A minibinder on a Campylobacterales hemerythrin family protein, one replacement at a time

The target is a hemerythrin family protein from Campylobacterales.

Target sequence: MLPVWKSRYSVNHTGLDAQHKELFRLAAQVYGLDASAATKARISSLMQAFYAYIKNHFSEEEEYMRIIGYPKLEEHRKQHQEITASLNKIIKQSQSLKEIRVSMRMVVKLWLVNHILEHDMQYERWRKKERHRKIQEADEEYEDI

Starting binder sequence: GMTIEERIRQAKDKTGEASTEWDRKKRESYRYGSPRAAREAKRLQKEAIRYFALALQLREQAE

In silico complex, binder last:
């Protein structure tokens, strides 16, 4: 069973939180596609939507990390590249929409959730520490005046 | 012309090519602060999304 989005997963950014919520929703739809009930049109449209959404999300998230000065941006980008490469490999190696459905379920379960829960939270934890550090520095400067 | 399976293979290949070049241009954009590389990366991202969608749409038609 896939985790559902929870408020503790927030990165305190309205746009990125909305994107993470939508990715959890899309992941649930991908993982919930039943082999006996899924039409080829449904598989195709859902995979297209998922790919487009995740590529756009990674781009905006990388830009956010660049703007806030996150020091491990390139390490985080490498994980985005690995996920994207896995998606591209699925369509390259698969010979049917049925195979794509099966492979996408695996990617969603193993990659997307771990990425959001573990790696995206790292840049938010860093941002909070950096903000607290700047507040403490300002207080120290005021006391020295 | 091209058979539907040949068109699918081409769309799959172009998806990978656009994704690889996208990554290269993103690295240039961040490393050197290049607005041109940033614009090209956005174009390549849209291209990768379009070819991924095309590969699936063609597969849907063939099945």
């Amino acid at each position: 069973m896939l985790p559902v989005w929870k408020s503790r997963y927030s990165v305190n950014h309205t746009g990125l939180d909305a994107q993470h919520k939508e990715l959890f929703r899309l992941a649930a739809q991908v993982y919930g596609l039943d082999a006996s009930a899924a039409t080829k049109a449904r598989i195709s449209s859902l995979m297209q939507a998922f790919y487009a959404y995740i590529k756009n999300h990674f781009s905006e998230e990388e830009e956010y990390m660049r703007i806030i000065g996150y020091p491990k941006l390139e390490e985080h980008r490498k994980q985005h590249q690995e996920i994207t490469a896995s998606l591209n490999k699925i369509i390259k190696q698969s010979q049917s929409l049925k195979e794509i459905r099966v492979s996408m379920r695996m990617v969603v379960k193993l990659w997307l959730v771990n990425h959001i829960l573990e790696h995206d939270m790292q840049y938010e934890r860093w941002r909070k520490k950096e903000r607290h550090r700047k507040i403490q520095e300002a207080d120290e400067e005021y006391e020295d005046i | 012309g091209m058979t539907i399976e040949e068109r699918i293979r081409q769309a799959k290949d172009k998806t990978g090519e656009a994704s690889t070049e996208w990554d290269r241009k993103k690295r240039e954009s961040y490393r050197y602060g290049s607005p041109r590389a940033a614009r090209e990366a956005k174009r390549l991202q849209k291209e990768a999304i379009r070819y991924f969608a095309l590969a699936l749409q063609l597969r849907e038609q063939a099945e």

Every structure and every binding outcome described here comes from a structure prediction model; none of it has been measured in the laboratory.

The first design carries D23E, a replacement in the binder's first helix. Compared with the starting binder, it is predicted to be better, so it becomes the best design so far. Asp23 forms a salt bridge with the target's Arg77, and it hydrogen-bonds to and packs against the target's Gln81. Glu23 keeps all of these contacts. The listed contacts therefore do not explain the gain. One plausible inference is that glutamate, with the same negative charge on a longer side chain, suits the positively charged Arg77 a little better.

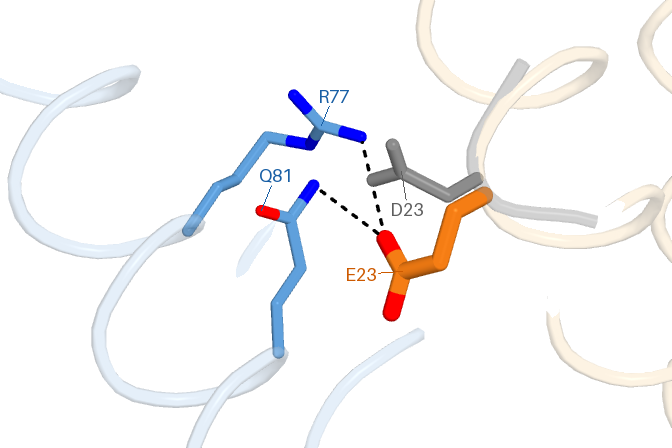
D23E in the binder, with the old side chain in gray, the new one in orange and the target's Arg77 and Gln81 in blue. Here and below, any dashes link polar atoms that lie close in one sampled model; some don't hold up in repeat predictions, and the text doesn't count them.

The next design carries L56W, in the binder's second helix. It is likely a far poorer binder than the best design so far, by the model's estimate, and Leu56 stays. Leu56 rests against Met47 and Gln48 of the target, a modest hydrophobic contact. With Trp56 the model offers no placement it trusts, so there are no new contacts to read. Tryptophan is much bulkier than leucine, and the likely inference is that this spot lacks room for it.

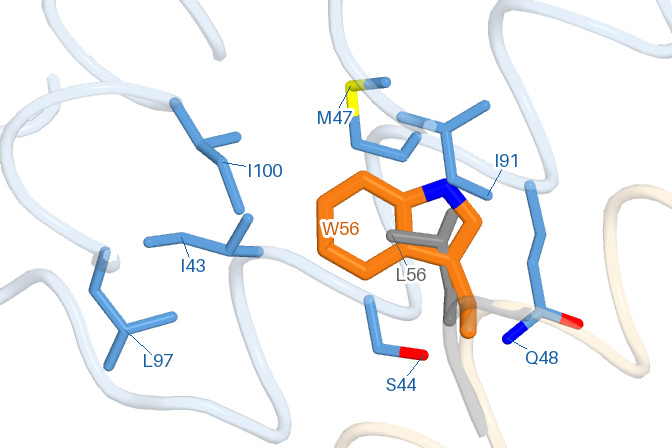
L56W in the binder, with the target's Ile43, Ser44, Met47, Gln48, Ile91, Leu97 and Ile100.

A53Q changes a small residue in the second helix. The replacement is predicted to be strongly detrimental to binding the target, relative to the best design so far, and it is dropped. Ala53 sits against the target's Gln48. In the new model the binder settles in a different pose, where Gln53 touches the target's Trp111 instead. Glutamine is longer and more polar than alanine, so it may not fit where the small methyl group did.

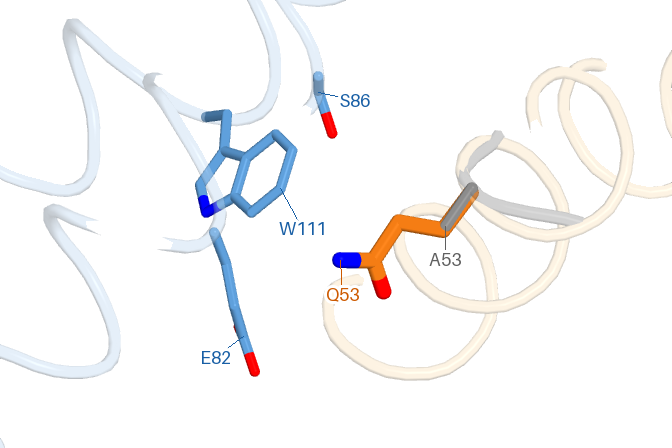
A53Q in the binder, with the old binder laid onto the new pose and the target's Glu82, Ser86 and Trp111.

E63L alters the loop at the very end of the binder. For this design, the predicted association with the target is heavily disfavored relative to the best design so far, and Glu63 is kept. The Glu63 side chain hydrogen-bonds to the backbone of the target's Leu97 and lies against Ser96 and Leu97, while the binder's own backbone at this position hydrogen-bonds to Lys40. No trustworthy pose emerges with Leu63. Leucine has no polar group to replace the side-chain hydrogen bond, which probably contributes to the loss.

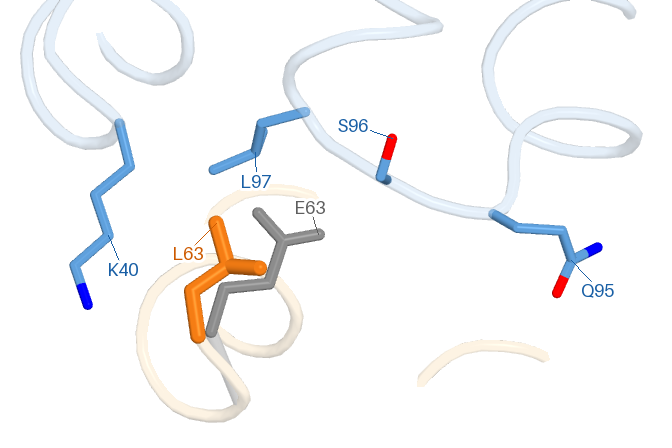
E63L in the binder, with the variant laid onto the earlier design's pose and the target's Lys40, Gln95, Ser96 and Leu97.

E60H falls near the end of the second helix. In this design the modelled interaction with the target is greatly weakened, and the best design so far is unchanged. Glu60 packs against Lys40, Ala41 and Ser44 of the target and hydrogen-bonds to Ser44. His60 still touches Lys40 and Ala41 and adds Leu97, but it gives up both contacts with Ser44. Histidine also lacks the negative charge that glutamate places near Lys40. These differences may matter, though they seem small for so large a drop.

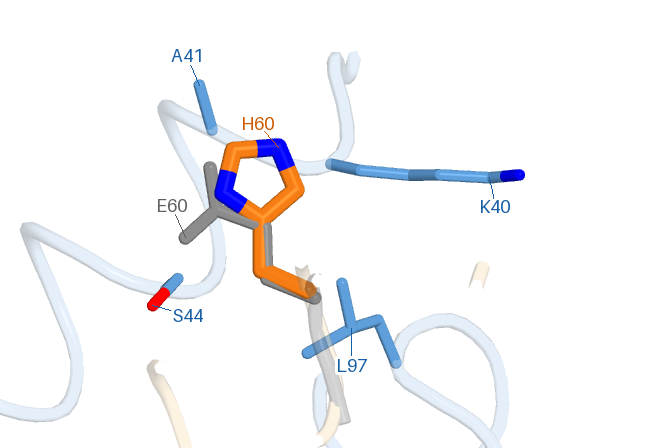
E60H in the binder, with the target's Lys40, Ala41, Ser44 and Leu97.

A53T returns to the second helix with a smaller change. Set against the best design so far, it is predicted to be worse, and Ala53 remains. Thr53 still packs against the target's Gln48, as alanine does. The changes lie around it: the binder's Ala55 and Leu56 now touch the target's Ile91, while Thr15 loses its contact with Ile91 and Gln57 loses its hydrogen bond to Gln48. Threonine is only slightly larger than alanine, so the inference is that even modest extra bulk here disturbs the neighbors.

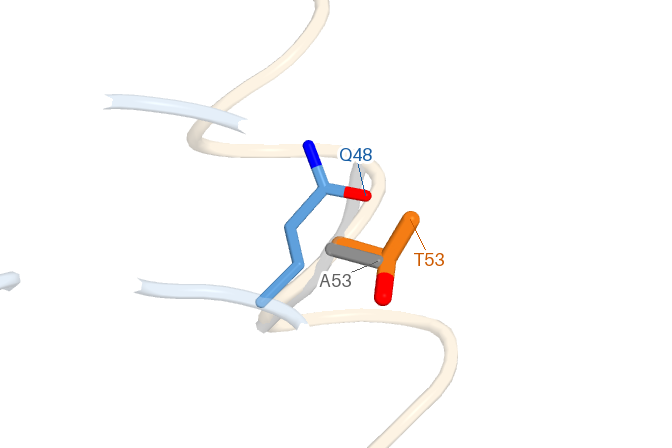
A53T in the binder, with the target's Gln48.

S19N is a polar-for-polar replacement in the first helix. It is likely a better binder than the best design so far, according to the prediction, and it is carried forward alongside D23E. Ser19 hydrogen-bonds to Lys55 and Asn88 of the target; Asn19 hydrogen-bonds to Tyr51 and Lys55. Elsewhere, the binder's Arg59 gains a hydrogen bond to the backbone of Ser94. Asparagine is larger than serine but still polar, which may let it serve this polar patch more fully.

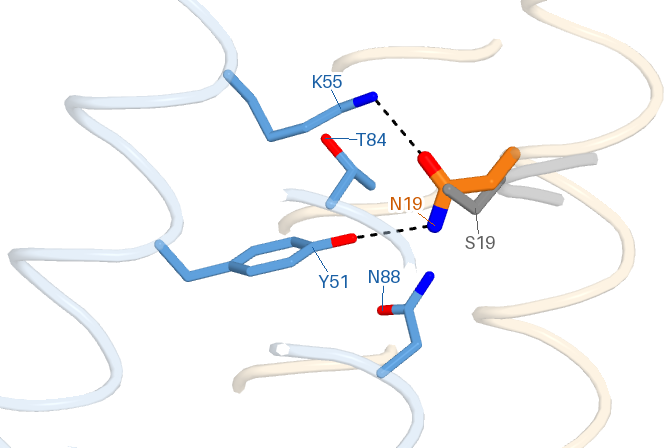
S19N in the binder, with the target's Tyr51, Lys55, Thr84 and Asn88.

A53K puts a long, charged side chain at position 53 of the second helix. It is predicted to be severely detrimental to binding the target, relative to the best design so far, and it is not kept. The contact between Ala53 and the target's Gln48 cannot be compared with a new one, because the model does not commit to a pose for Lys53. Lysine is far longer than alanine and carries a positive charge, and its size alone could explain the misfit.

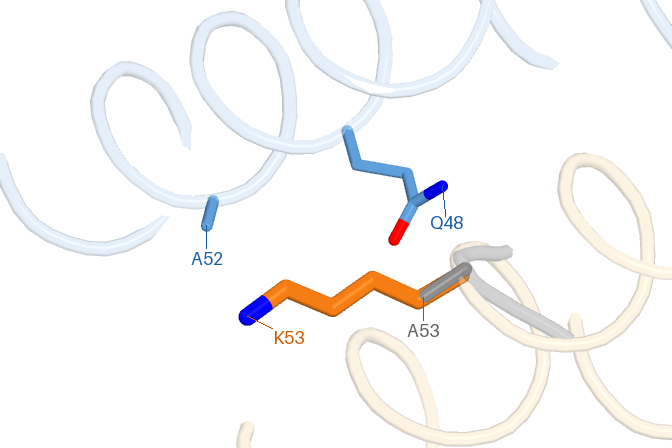
A53K in the binder, with the variant laid onto the earlier design's pose and the target's Gln48 and Ala52.

N19Q lengthens the new asparagine in the first helix. For this design, the computed association with the target is disfavored relative to the best design so far, and Asn19 is retained. Gln19 keeps the hydrogen bond to the target's Lys55 and packs against Thr84, but loses the one to Tyr51. Farther along the helix, Glu23 loses its salt bridge with Arg77 and its hydrogen bond to Gln81, and Tyr30 no longer touches Glu62. The amide is the same, so the extra length is the likely cause.

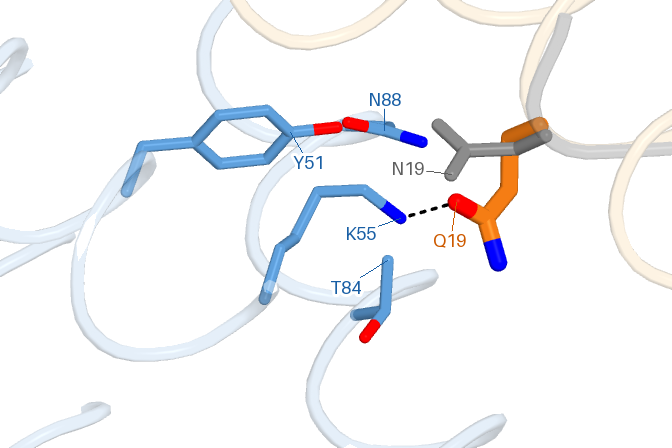
N19Q in the binder, with the target's Tyr51, Lys55, Thr84 and Asn88.

N19M puts a hydrophobic side chain at the same position. In this design the predicted interaction with the target is drastically weakened, and Asn19 stays again. Asn19 hydrogen-bonds to the target's Tyr51 and Lys55, and methionine cannot take over such bonds in the same way. The model finds no pose it can stand behind. A reasonable inference is that a nonpolar side chain leaves the polar groups of the target here without partners.

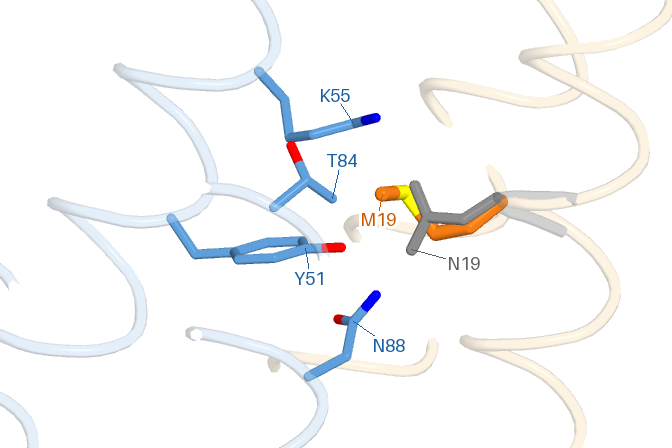
N19M in the binder, with the variant laid onto the earlier design's pose and the target's Tyr51, Lys55, Thr84 and Asn88.

E63A trims the glutamate in the terminal loop down to a methyl group. Compared with the best design so far, it is predicted to be far worse, and Glu63 is kept. The Glu63 side chain contacts Ser96 and Leu97 of the target and hydrogen-bonds to the Leu97 backbone. Alanine is too small and nonpolar to supply that bond, and the model settles on no dependable pose. Since leucine also fails here, the missing polar group is a more likely culprit than size alone.

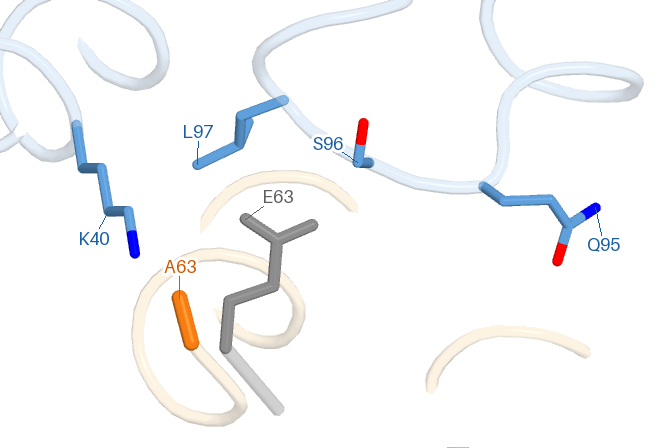
E63A in the binder, with the target's Lys40, Gln95, Ser96 and Leu97.

Q57L exchanges an amide for a hydrophobic side chain in the second helix. It is likely a poorer binder than the best design so far, in the model's view, and Gln57 remains. Gln57 both packs against the target's Gln48 and hydrogen-bonds to it. Leu57 keeps the packing and loses the hydrogen bond. The two side chains are similar in size, so the lost polarity is the simplest explanation.

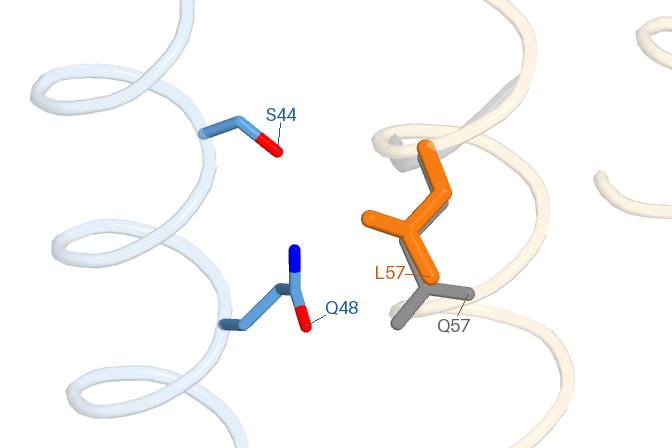
Q57L in the binder, with the target's Ser44 and Gln48.

A53Y places a large aromatic ring at position 53 of the second helix. The replacement is expected to be highly detrimental to binding the target, relative to the best design so far, so alanine stays. Ala53 lies against the target's Gln48, and with Tyr53 the model reaches no reliable pose. Tyrosine's bulk is the probable obstacle, in keeping with the trouble that other larger side chains cause here.

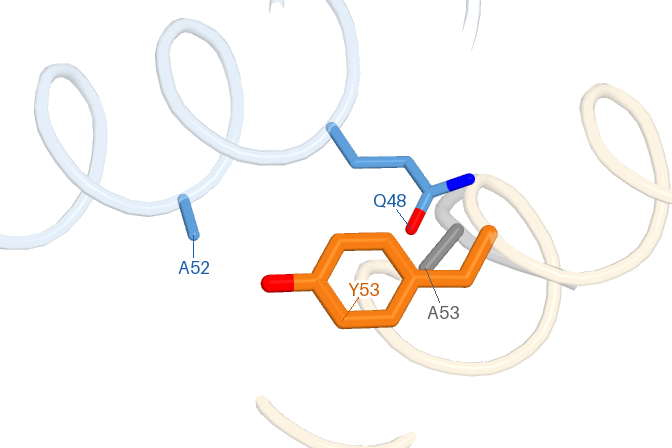
A53Y in the binder, with the target's Gln48 and Ala52.

K12T shortens a charged side chain near the start of the first helix. For this design, the predicted association with the target is favored over the best design so far, and the replacement joins D23E and S19N. Lys12 hydrogen-bonds to the backbone of the target's Ile91 and packs against Ile91 and Lys92. Thr12 gives up the hydrogen bond but keeps the packing, and Asn19 gains a contact with the target's Thr84. Lys12 and Lys92 are both positively charged, so relief of that repulsion may outweigh the lost bond.

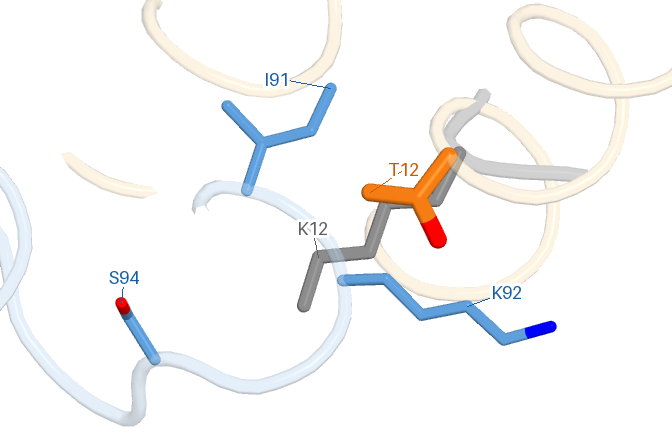
K12T in the binder, with the target's Ile91, Lys92 and Ser94.

I49M swaps one hydrophobic residue for another in the second helix. In this design the modelled interaction with the target is weakened, and Ile49 is kept. Met49 touches the same target residues as isoleucine: Tyr51, Ala52 and Lys55. Elsewhere, the binder's Thr15 trades its contact with Ile91 for one with Asn88, and Asn19 loses its packing on Thr84 and its hydrogen bond to Asn88, though Phe52 gains a contact with Met47. Methionine is more flexible than isoleucine, which may make it a less steady fit.

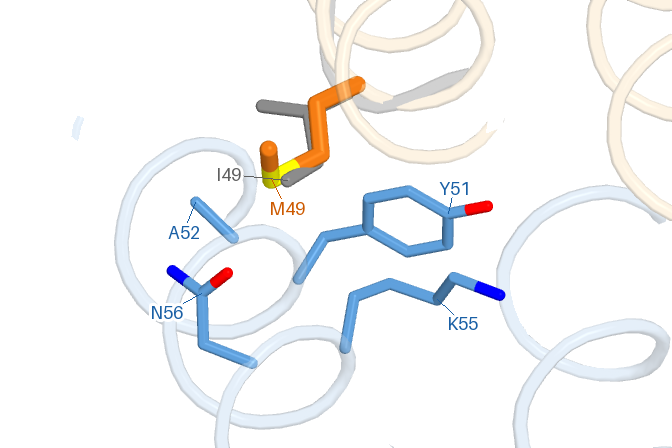
I49M in the binder, with the target's Tyr51, Ala52, Lys55 and Asn56.

E60Y revisits the position near the end of the second helix. Set against the best design so far, it is predicted to be about equivalent, so it is not adopted. Tyr60 keeps the contacts with Lys40, Ala41 and Leu97 of the target but loses both the packing and the hydrogen bond to Ser44. His60 loses the same Ser44 contacts and fares far worse, so that loss alone cannot decide the outcome. Tyrosine's larger aromatic ring may make up for it through packing.

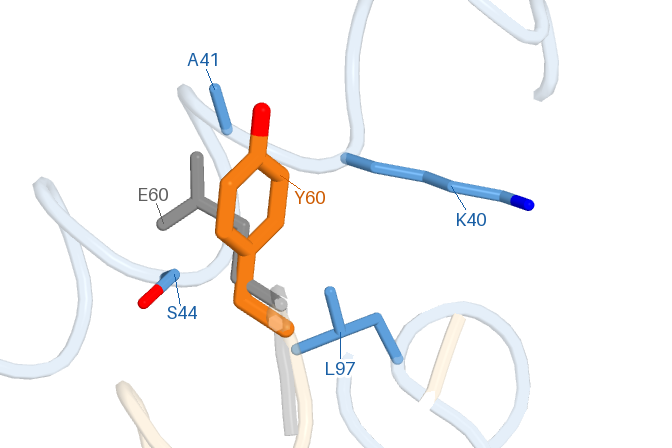
E60Y in the binder, with the target's Lys40, Ala41, Ser44 and Leu97.

A53L tests a purely hydrophobic side chain at position 53 of the second helix. It is likely a much poorer binder than the best design so far, as computed, and Ala53 stays. The small contact with the target's Gln48 gives way to a model without a convincing pose. Leucine is nonpolar like alanine, so the added size is the more likely problem.

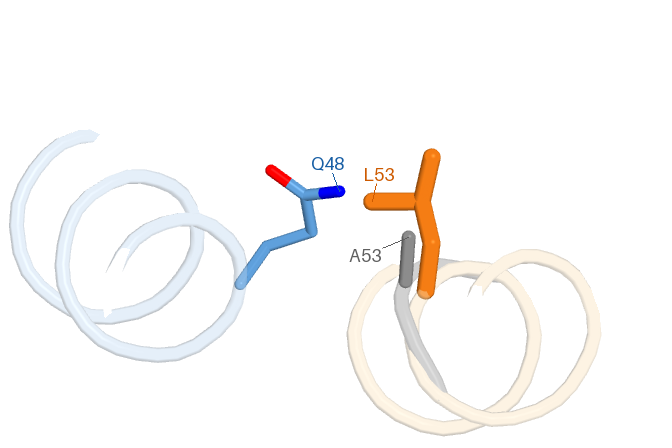
A53L in the binder, with the target's Gln48.

Q45I replaces an amide with a branched hydrophobic side chain in the second helix. The replacement is predicted to be roughly neutral for binding the target, relative to the best design so far, and Gln45 is left in place. Gln45 packs against the target's Lys55 and hydrogen-bonds to Asn56 and Ser59. Ile45 keeps only the packing. Those hydrogen bonds may therefore add little, or isoleucine's hydrophobic character may offset their loss.

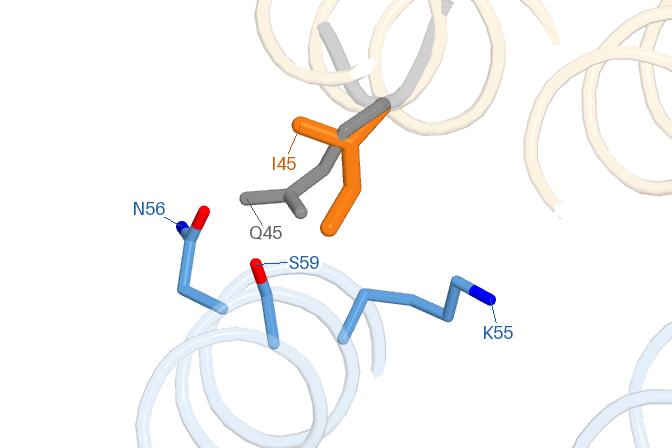
Q45I in the binder, with the target's Lys55, Asn56 and Ser59.

The overall best is the design that combines D23E, S19N and K12T, and it is predicted to bind far better than the starting binder.

Final binder sequence: GMTIEERIRQATDKTGEANTEWERKKRESYRYGSPRAAREAKRLQKEAIRYFALALQLREQAE

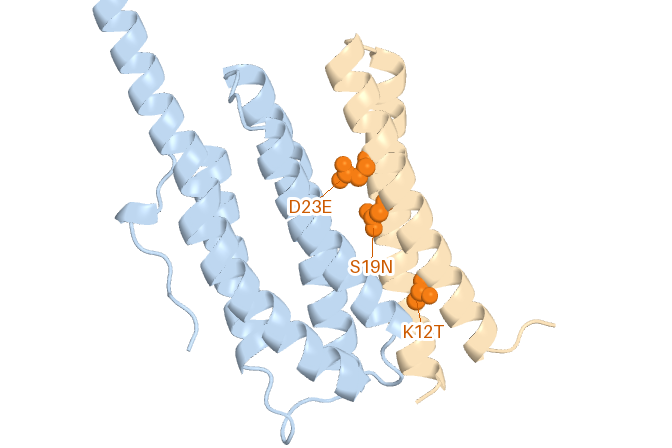
The whole final complex, with the target in pale blue, the binder in pale orange and the side chains that differ from the start as orange spheres.

Taken together, the predictions favor a binder whose two helices match a mixed surface of hydrophobic, polar and charged residues on this target. On the second helix, position 53 should stay as small as alanine, since every larger side chain tried against Gln48 does worse. Position 56 favors leucine over the bulky tryptophan, and position 49 favors isoleucine over methionine. Position 57 wants a polar side chain that can hydrogen-bond to Gln48. Position 45 is more tolerant and accepts either glutamine or isoleucine.

At the end of the binder, Glu63 appears essential: its side chain reaches the backbone of Leu97, and neither leucine nor alanine can stand in for it. Position 60 accepts glutamate or tyrosine but not histidine, for reasons the contacts only partly explain.

On the first helix, position 19 favors asparagine, which is polar and of middling length, over serine, glutamine and especially methionine. Position 23 favors a negative charge, with glutamate ahead of aspartate, although the salt bridge to Arg77 is absent from the final model and the cause of the gain stays uncertain. Position 12 favors a short, uncharged threonine over lysine beside the target's Lys92, while the neighboring Asp13 pairs with that same lysine. What the predictions advise against, then, is bulk at positions 53 and 56, loss of polar groups at 19, 57 and 63, and positive charge next to Lys92.